The starting design is a 65-residue helical minibinder that rests its first and third helices against an NlpC/P60 domain-containing protein from Bacillota. All structures and outcomes here are computed predictions, untested by experiment.

Target sequence: MDQNEYKEKIETLIKKFKNVPFVHNGRSLEKGVDCLGFVVLFYKEFGIEVPDNDGKPIEKNWFKKDPERYIRGIQSLGKKAVSINELQPLDLVYFAISHNIITHTGIMIDNKRFVHMSPKSGFLVSKLERHWKRRFRGGIRLI

Starting binder sequence: PTEAERELFQIFDDYENGIGTDPETIARKFRDHHRKFGPYPEDDAQFILHQFGYDAEELDAILAQ

The two are predicted to dock like this:
């Protein structure tokens, strides 16, 4: 696979998503996306379909009633688990942010960095080290 | 890790274990850390904003008190 083609497409997509606002349950570049909406739309640009929880609204405090909802959705993809040392561009990564519950995801853009949507900060490029590494719980290869 | 990093990780670990989770206590811990060790590195500040739902102006106000 040509790394220059990957790099150029990823850079183009970063520009496309950079100014998209965070909107809870958002699924539109024009109006905004949340964490899952970002993942769905970003992978769609590579022809990868990620299940979008049927589009129904998700309660903001869902983790109190169904703490495994997020990880169950990730595992339903049925793809190869990837260790932190094997991560490649476009691998899905997921994190336990609070209460040891998987509540956040991102997409690797190289072997060290990932992109994701943050409620207050919007679109971010972050390094998979220190704070994020401590909370990393797994990766999934979708290609 | 540095002493600054260890103390910052402790703030997060305590919060995640349900210790001192009210907004004022958390704000005070970040302010105290800032007073003791100086400005947060960019990636630490970015994570604080993400984890606690602050925007940059809110964090600046907390640290300035």
């Amino acid at each position: 696979m040509d790394q220059n083609e990957y790099k150029e497409k990823i850079e183009t997509l970063i520009k496309k998503f950079k100014n998209v606002p965070f909107v809870h349950n958002g699924r539109s570049l024009e109006k905004g996306v949340d964490c899952l909406g970002f993942v769905v739309l970003f992978y769609k640009e590579f022809g990868i379909e990620v299940p979008d929880n049927d589009g129904k609204p998700i309660e903001k405090n869902w983790f109190k009633k169904d703490p495994e909802r997020y990880i169950r959705g990730i595992q339903s993809l049925g793809k190869k688990a990837v260790s932190i040392n094997e991560l490649q561009p476009l691998d899905l990564v997921y994190f336990a942010i609070s209460h040891n519950i998987i509540t956040h995801t991102g997409i690797m853009i190289d072997n060290k960095r990932f992109v994701h949507m943050s409620p207050k900060s919007g679109f971010l490029v972050s390094k998979l080290e220190r704070h994020w590494k401590r909370r990393f719980r797994g990766g999934i290869r979708l290609i | 890790p540095t002493e600054a990093e260890r103390e910052l990780f402790q703030i997060f670990d305590d919060y995640e274990n349900g210790i001192g989770t009210d907004p004022e206590t958390i704000a005070r811990k970040f302010r105290d850390h800032h007073r003791k060790f100086g400005p947060y590195p960019e990636d630490d500040a970015q994570f604080i904003l993400h984890q606690f739902g602050y925007d940059a102006e809110e964090l600046d106000a907390i640290l300035a008190q």

The binder's helix 1 lies along the target's Arg130, His131, Arg134 and Arg135. Helix 3 reaches from this basic stretch to the target's Trp132, His104 and Ile97. Each mutant is built on and compared with the template, meaning the best design so far.

## His50 to Phe

In binder helix 3, His50 packs against the target's His104, Ser118 and Trp132 and hydrogen bonds to Ser118. Should the binder carry Phe here, its affinity is predicted to rise, and this mutant becomes the template. Phe gives up the hydrogen bond but keeps the packing and extends it to the target's Ile97 and His116. This ring-lined pocket seems to reward a well-fitted nonpolar side chain.

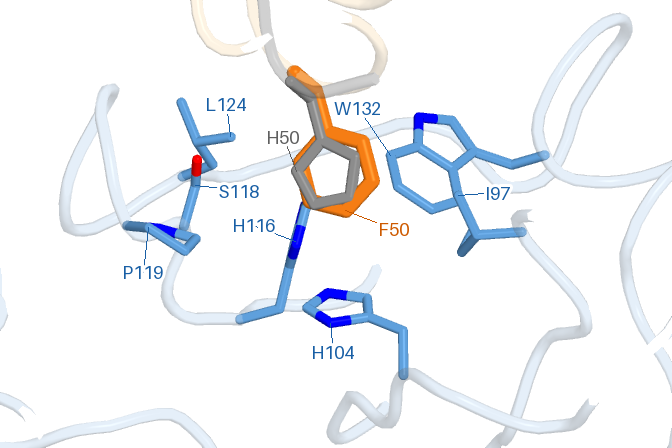
His50 to Phe, with the old side chain gray, the new one orange, and target residues including Ile97, His104, His116 and Trp132 blue. Throughout, dashed lines are the polar contacts of just the one model drawn; the description keeps to bonds found in a majority of the models.

## Phe9 to Asp

Phe9, in binder helix 1, leans on the target's His131 and Arg134. Its mutation to Asp is evaluated for binding, and the computed call is favorable, so Asp9 is kept. It forms salt bridges with the target's Arg130 and Arg134, suggesting that a carboxylate suits this positive surface better than a ring. The binder's Asp43 also switches its salt bridge from the target's Arg130 to Lys127.

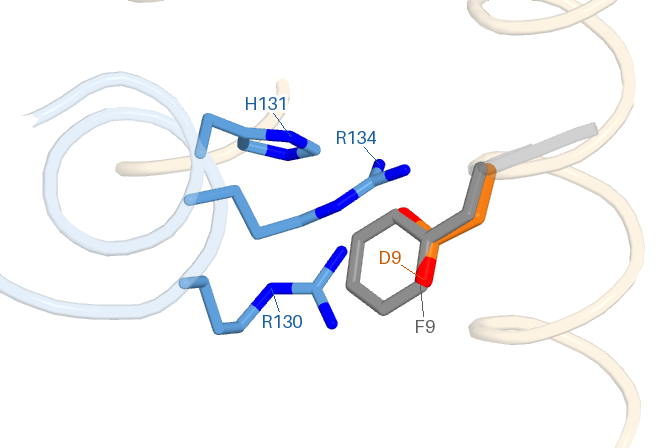
Phe9 to Asp beside the target's Arg130, His131 and Arg134.

## Gln51 to Phe

In the template, Gln51 of helix 3 only grazes the target's Ile97 and Ser98. Once Phe takes its place, binding is expected to decrease sharply, and the template stands. The mutant cannot be placed reliably on the target, so there are no contacts to explain the loss.

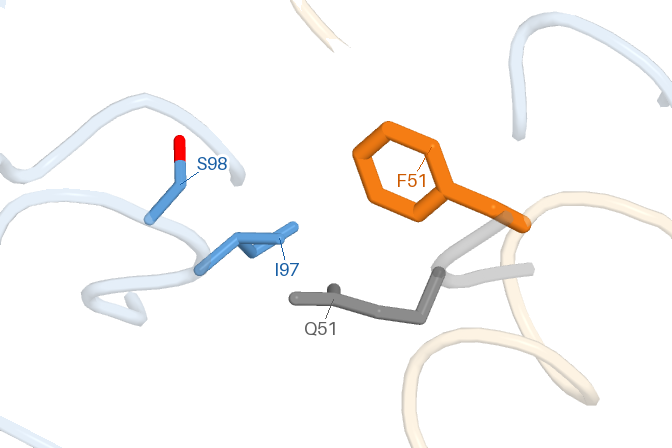
Gln51 to Phe near the target's Ile97 and Ser98.

## Leu49 to Arg

Leu49, also in binder helix 3, makes glancing contact with the target's Ser121. The change to Arg is predicted to help binding and is carried forward. Arg touches Ser121 just as lightly, so the contacts do not explain the gain. A charged side chain may simply suit the rim of the interface better.

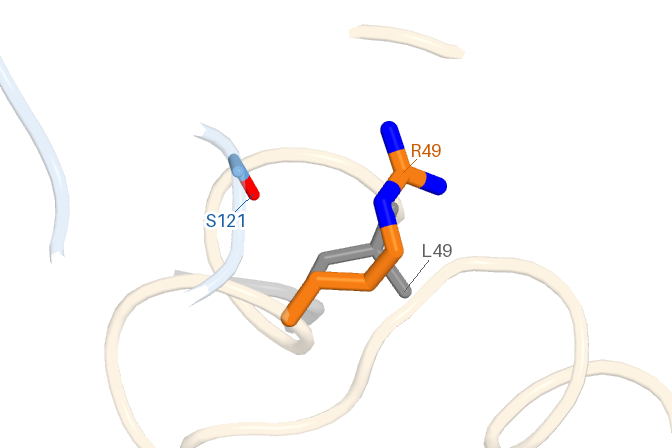
Leu49 to Arg near the target's Ser121.

## Asp9 to Gln and Phe12 to Asn

This mutant alters helix 1 twice. Asp9, paired with the target's Arg130 and Arg134, becomes Gln, and Phe12, packed against the target's His131, becomes Asn. Per the model, binding moves steeply downward, and neither mutation is kept. Gln9 rests on Arg134 without salt bridges, while Asn12 only brushes the target's His131 and Arg135. Lost charge pairing, lost ring packing or both could be responsible.

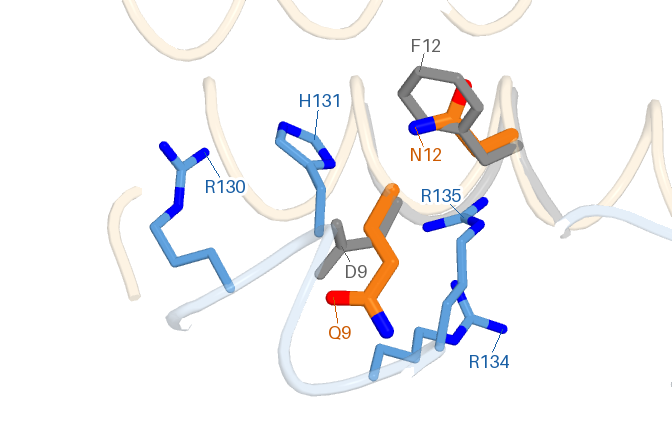
Asp9 to Gln and Phe12 to Asn, with the target's Arg130, His131, Arg134 and Arg135.

## Asp13 to Glu

Asp13 of binder helix 1 forms a salt bridge with the target's Arg134. Lengthening it to Glu yields a binder predicted to be about equivalent to the template, so Asp stays. Glu finds no lasting partner, while the backbone of the binder's Gly53 gains a hydrogen bond to the target's Lys120. Either the changes offset each other or this salt bridge contributes little.

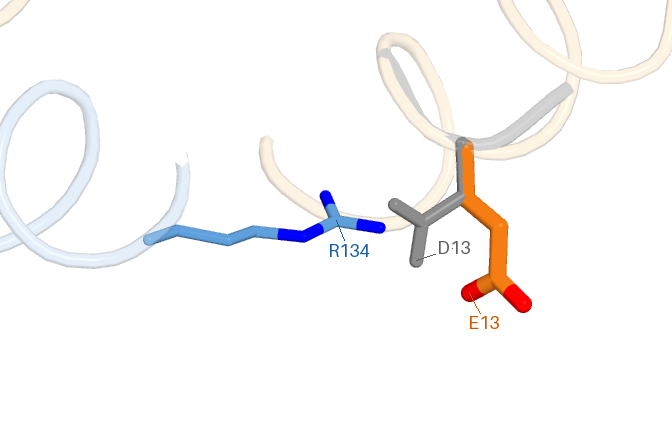
Asp13 to Glu near the target's Arg134.

## Leu8 to Tyr

Leu8 in binder helix 1 sits against the target's His131. Should the binder carry Tyr instead, its predicted affinity falls a long way, and Leu is retained. Tyr packs against His131 and hydrogen bonds to it, but the binder's Phe12 loses its hold on that histidine, and its Glu5 loses a salt bridge to the target's Arg130. The larger ring probably crowds its neighbors, costing more than the new bond returns.

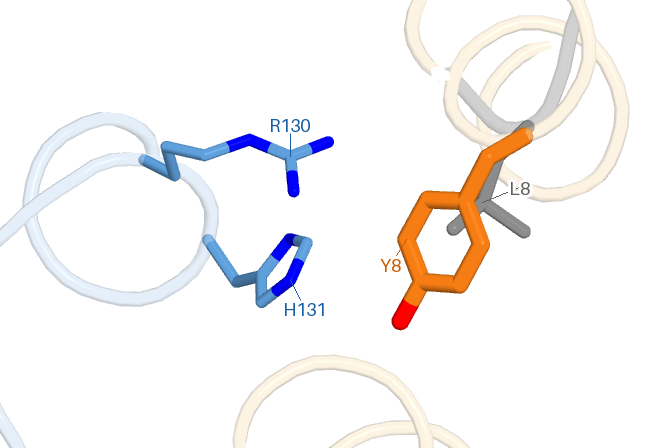
Leu8 to Tyr beside the target's Arg130 and His131.

## Phe50 to Leu

The binder's Phe50 sits among the target's Ile97, His104, His116, Ser118 and Trp132. Leu is evaluated in its place, and the predicted effect on binding is unfavorable, so Phe remains. Leu no longer reaches His116 or Ser118 and probably underfills the pocket. Contacts also shift elsewhere: the binder's Glu16 leaves the target's Arg135 for Ser98 and His99, and the binder's Asp43 and Gln46 lose polar links.

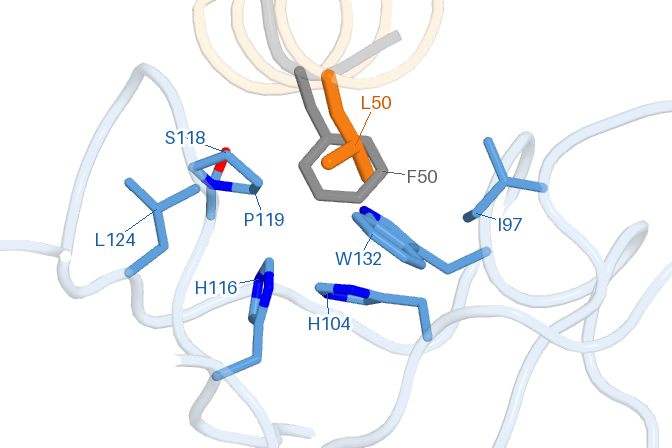
Phe50 to Leu among the target's Ile97, His104, His116, Ser118 and Trp132.

## Leu8 to Lys

The binder's Leu8 offers a nonpolar surface to the target's His131. Once it becomes Lys, binding is expected to decrease greatly, and the template is unchanged. Lys loses that packing and brings a positive charge close to the target's Arg130, against which the binder's Glu5 no longer packs. Repulsion likely compounds the loss of a snug fit.

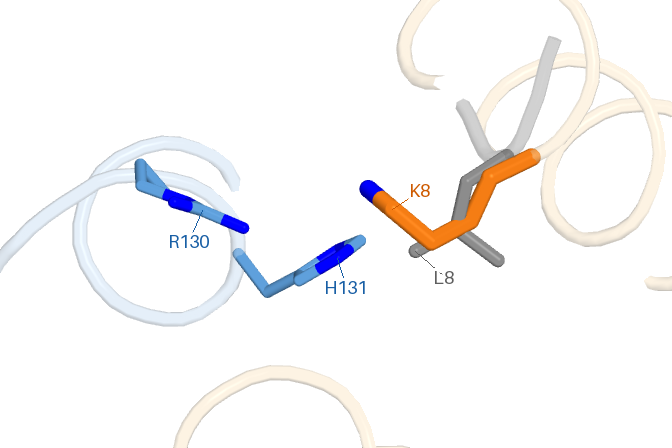
Leu8 to Lys beside the target's Arg130 and His131.

## Tyr54 to Gln

Tyr54, in the binder loop after helix 3, lightly touches the target's Lys120 and Ser121. The change to Gln hurts predicted binding and is set aside. Gln makes no stable contact with the target, and the binder's Glu58 loses its salt bridge to Lys120. A more hydrophobic side chain may help hold this loop in position.

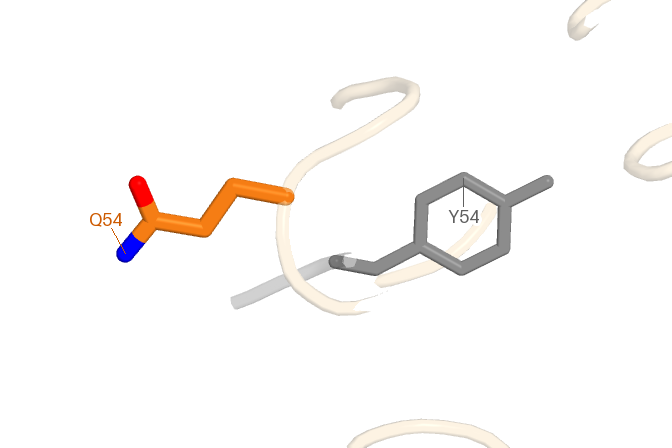
Tyr54 to Gln, with no target residue near enough to be drawn.

## Glu5 to Asp

Glu5, early in binder helix 1, packs against the target's Arg130 and forms a salt bridge with it. With Asp here, modelled binding moves neither appreciably up nor down, and the template keeps Glu. Asp preserves both interactions, suggesting that either length of acid can serve.

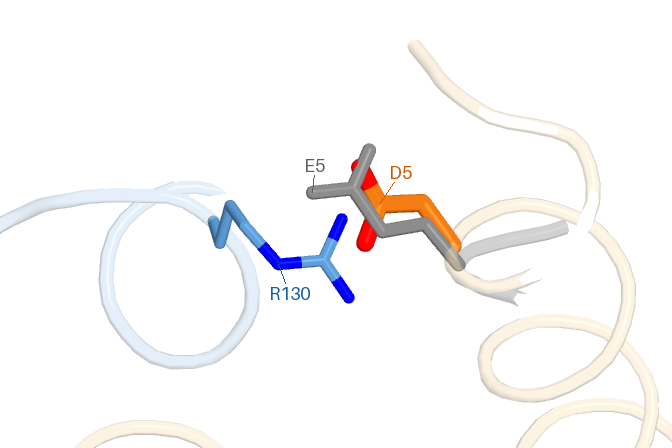
Glu5 to Asp beside the target's Arg130.

## Phe50 to Trp

The binder's Phe50 spans the target pocket that includes His104, His116 and Trp132. Mutating it to Trp yields a looser binder in the prediction, so Phe stays. Trp keeps most pocket contacts but misses His116, and the binder's Gln46 comes off the target's Leu124. Since His, Leu and Trp all miss His116 and trail Phe, shape seems to matter more than bulk.

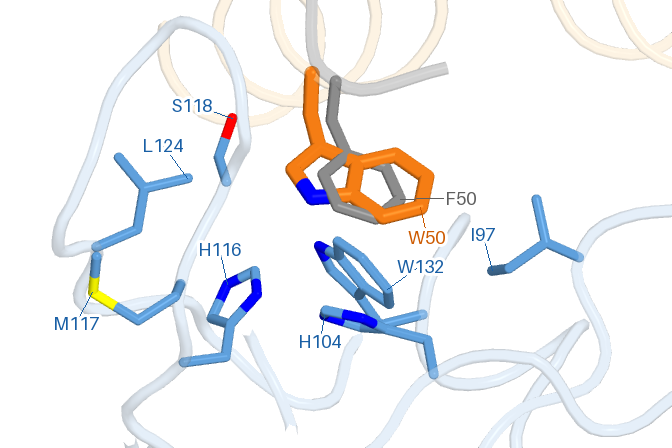
Phe50 to Trp among the target's Ile97, His104, His116, Leu124 and Trp132.

## Glu5 to Arg

The binder's Glu5 pairs its negative charge with the target's Arg130. Should the binder carry Arg here, its affinity is predicted to fall steeply, and the mutation is dropped. No trustworthy bound arrangement emerges. Repulsion between the arginines is a plausible cause, consistent with both acids being accepted at this position.

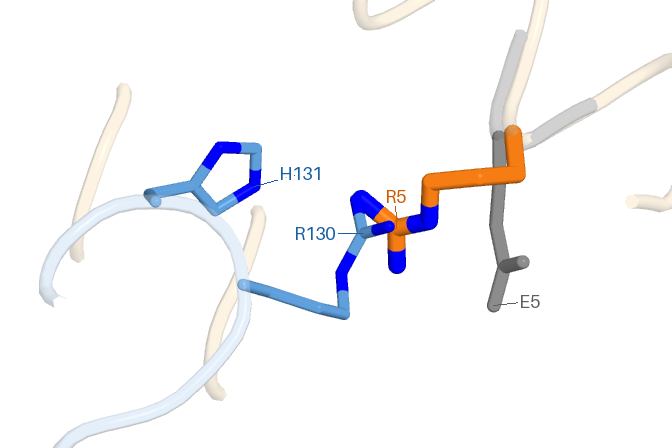
Glu5 to Arg, laid onto the template's pose, with the target's Arg130 and His131.

## Asp44 to Pro

Asp44 in binder helix 3 forms a salt bridge with the target's Arg130 and a hydrogen bond with His131. Pro is evaluated here, and the computed call on binding is strongly unfavorable, leaving the template as it is. The mutant's placement is uncertain, but Pro lacks a carboxylate and tends to disrupt helices, and either could account for the loss.

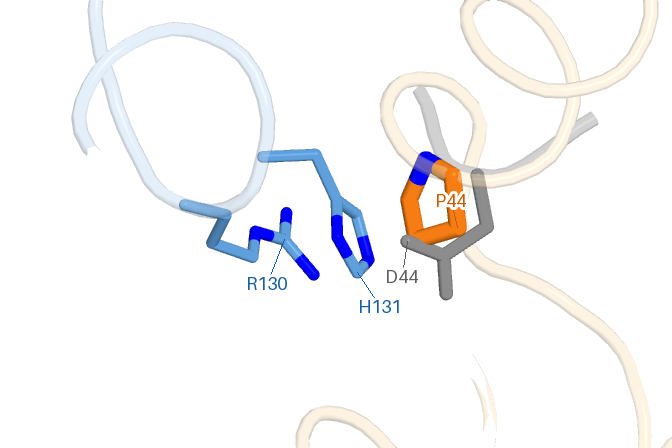
Asp44 to Pro near the target's Arg130 and His131.

## Asp43 to Tyr

Asp43 in binder helix 3 pairs with the target's Lys127 but also lies near the like-charged Glu129. Once Tyr replaces it, binding is expected to decrease, so Asp is retained. Tyr packs against the target's Arg130, while the binder's Leu8 and Gln46 lose their packing on the target's His131 and Leu124, respectively. These losses and the missing salt bridge apparently outweigh any relief from repulsion.

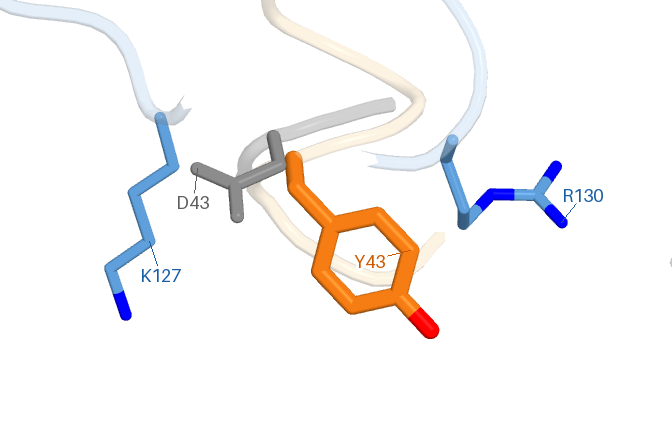
Asp43 to Tyr with the target's Lys127 and Arg130.

## Gln51 to Phe and Asp55 to Thr

The binder's Gln51, skimming the target's Ile97 and Ser98, becomes Phe, and its loop residue Asp55, just reaching the target's Lys120, becomes Thr. The double change is predicted to help binding and gives the new template. Phe51 packs against Ile97, a plausible hydrophobic gain, while Thr55 stays in marginal contact with Lys120. Yet Phe51 alone fared very poorly on a template that also lacked Arg49. Its effect appears to depend on context, and neither mutation can take sole credit.

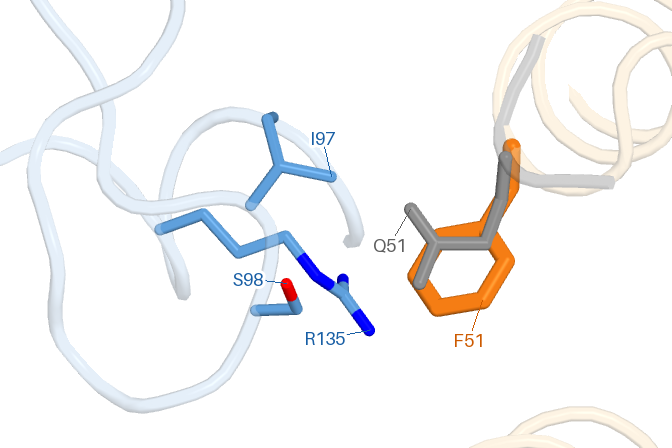
Gln51 to Phe in the double mutant, with the target's Ile97, Ser98 and Arg135.

## Tyr54 to Leu

The binder's Tyr54 still lies at the fringe of the target's Lys120 and Ser121. Per the model, binding with Leu here stays about level, and the template keeps Tyr. Leu makes the same faint contacts. Taken with the Gln mutant, this suggests that hydrophobic character matters more here than an aromatic ring.

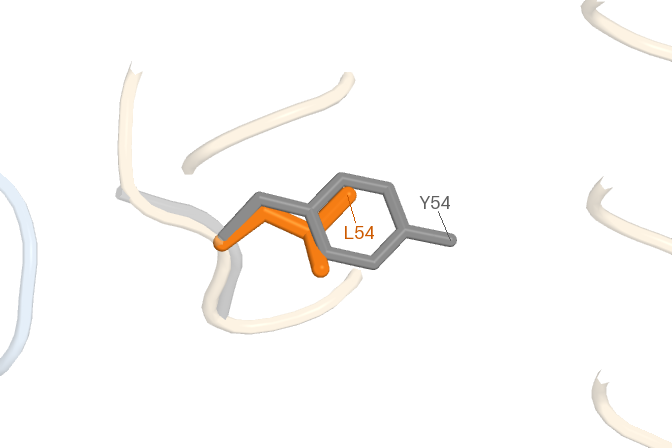
Tyr54 to Leu, with no target residue within drawing range.

## The resulting design

The best design overall carries Phe9 to Asp, Leu49 to Arg, His50 to Phe, Gln51 to Phe and Asp55 to Thr. It ranks far above the start in predicted binding, and its interface is modelled with confidence.

Final binder sequence: PTEAERELDQIFDDYENGIGTDPETIARKFRDHHRKFGPYPEDDAQFIRFFFGYTAEELDAILAQ

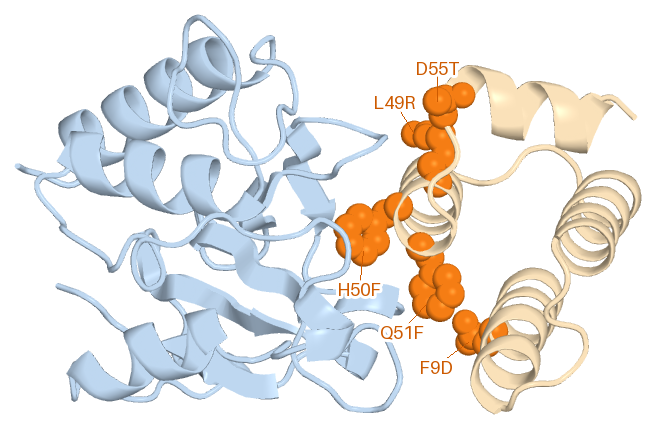
The final complex, with the target pale blue, the binder pale orange and the side chains that differ from the start as orange spheres.

The predictions favor a binder that meets the target's basic residues with acids. Binder positions 5, 9 and 44 surround the target's Arg130, with Asp9 also reaching Arg134, and the binder's Asp43 pairs with the target's Lys127. Positions 5 and 13 accept either Asp or Glu.

They also favor closely fitted nonpolar side chains: Leu8 and Phe12 against the target's His131, and Phe50 in the target pocket around His104, His116 and Trp132. The binder's Glu16, Gln46 and Phe47 contact the target too, though no mutant tests them. Phe51 against the target's Ile97 is supported only in the company of Arg49 and Thr55, and loop position 54 does about equally well with Tyr or Leu.

The predictions disfavor positive charge at binder positions 5 and 8, Tyr at 8 or 43, Pro at 44, Gln at 54, a smaller or larger side chain than Phe at 50, and giving up the acid at 9 together with the ring at 12.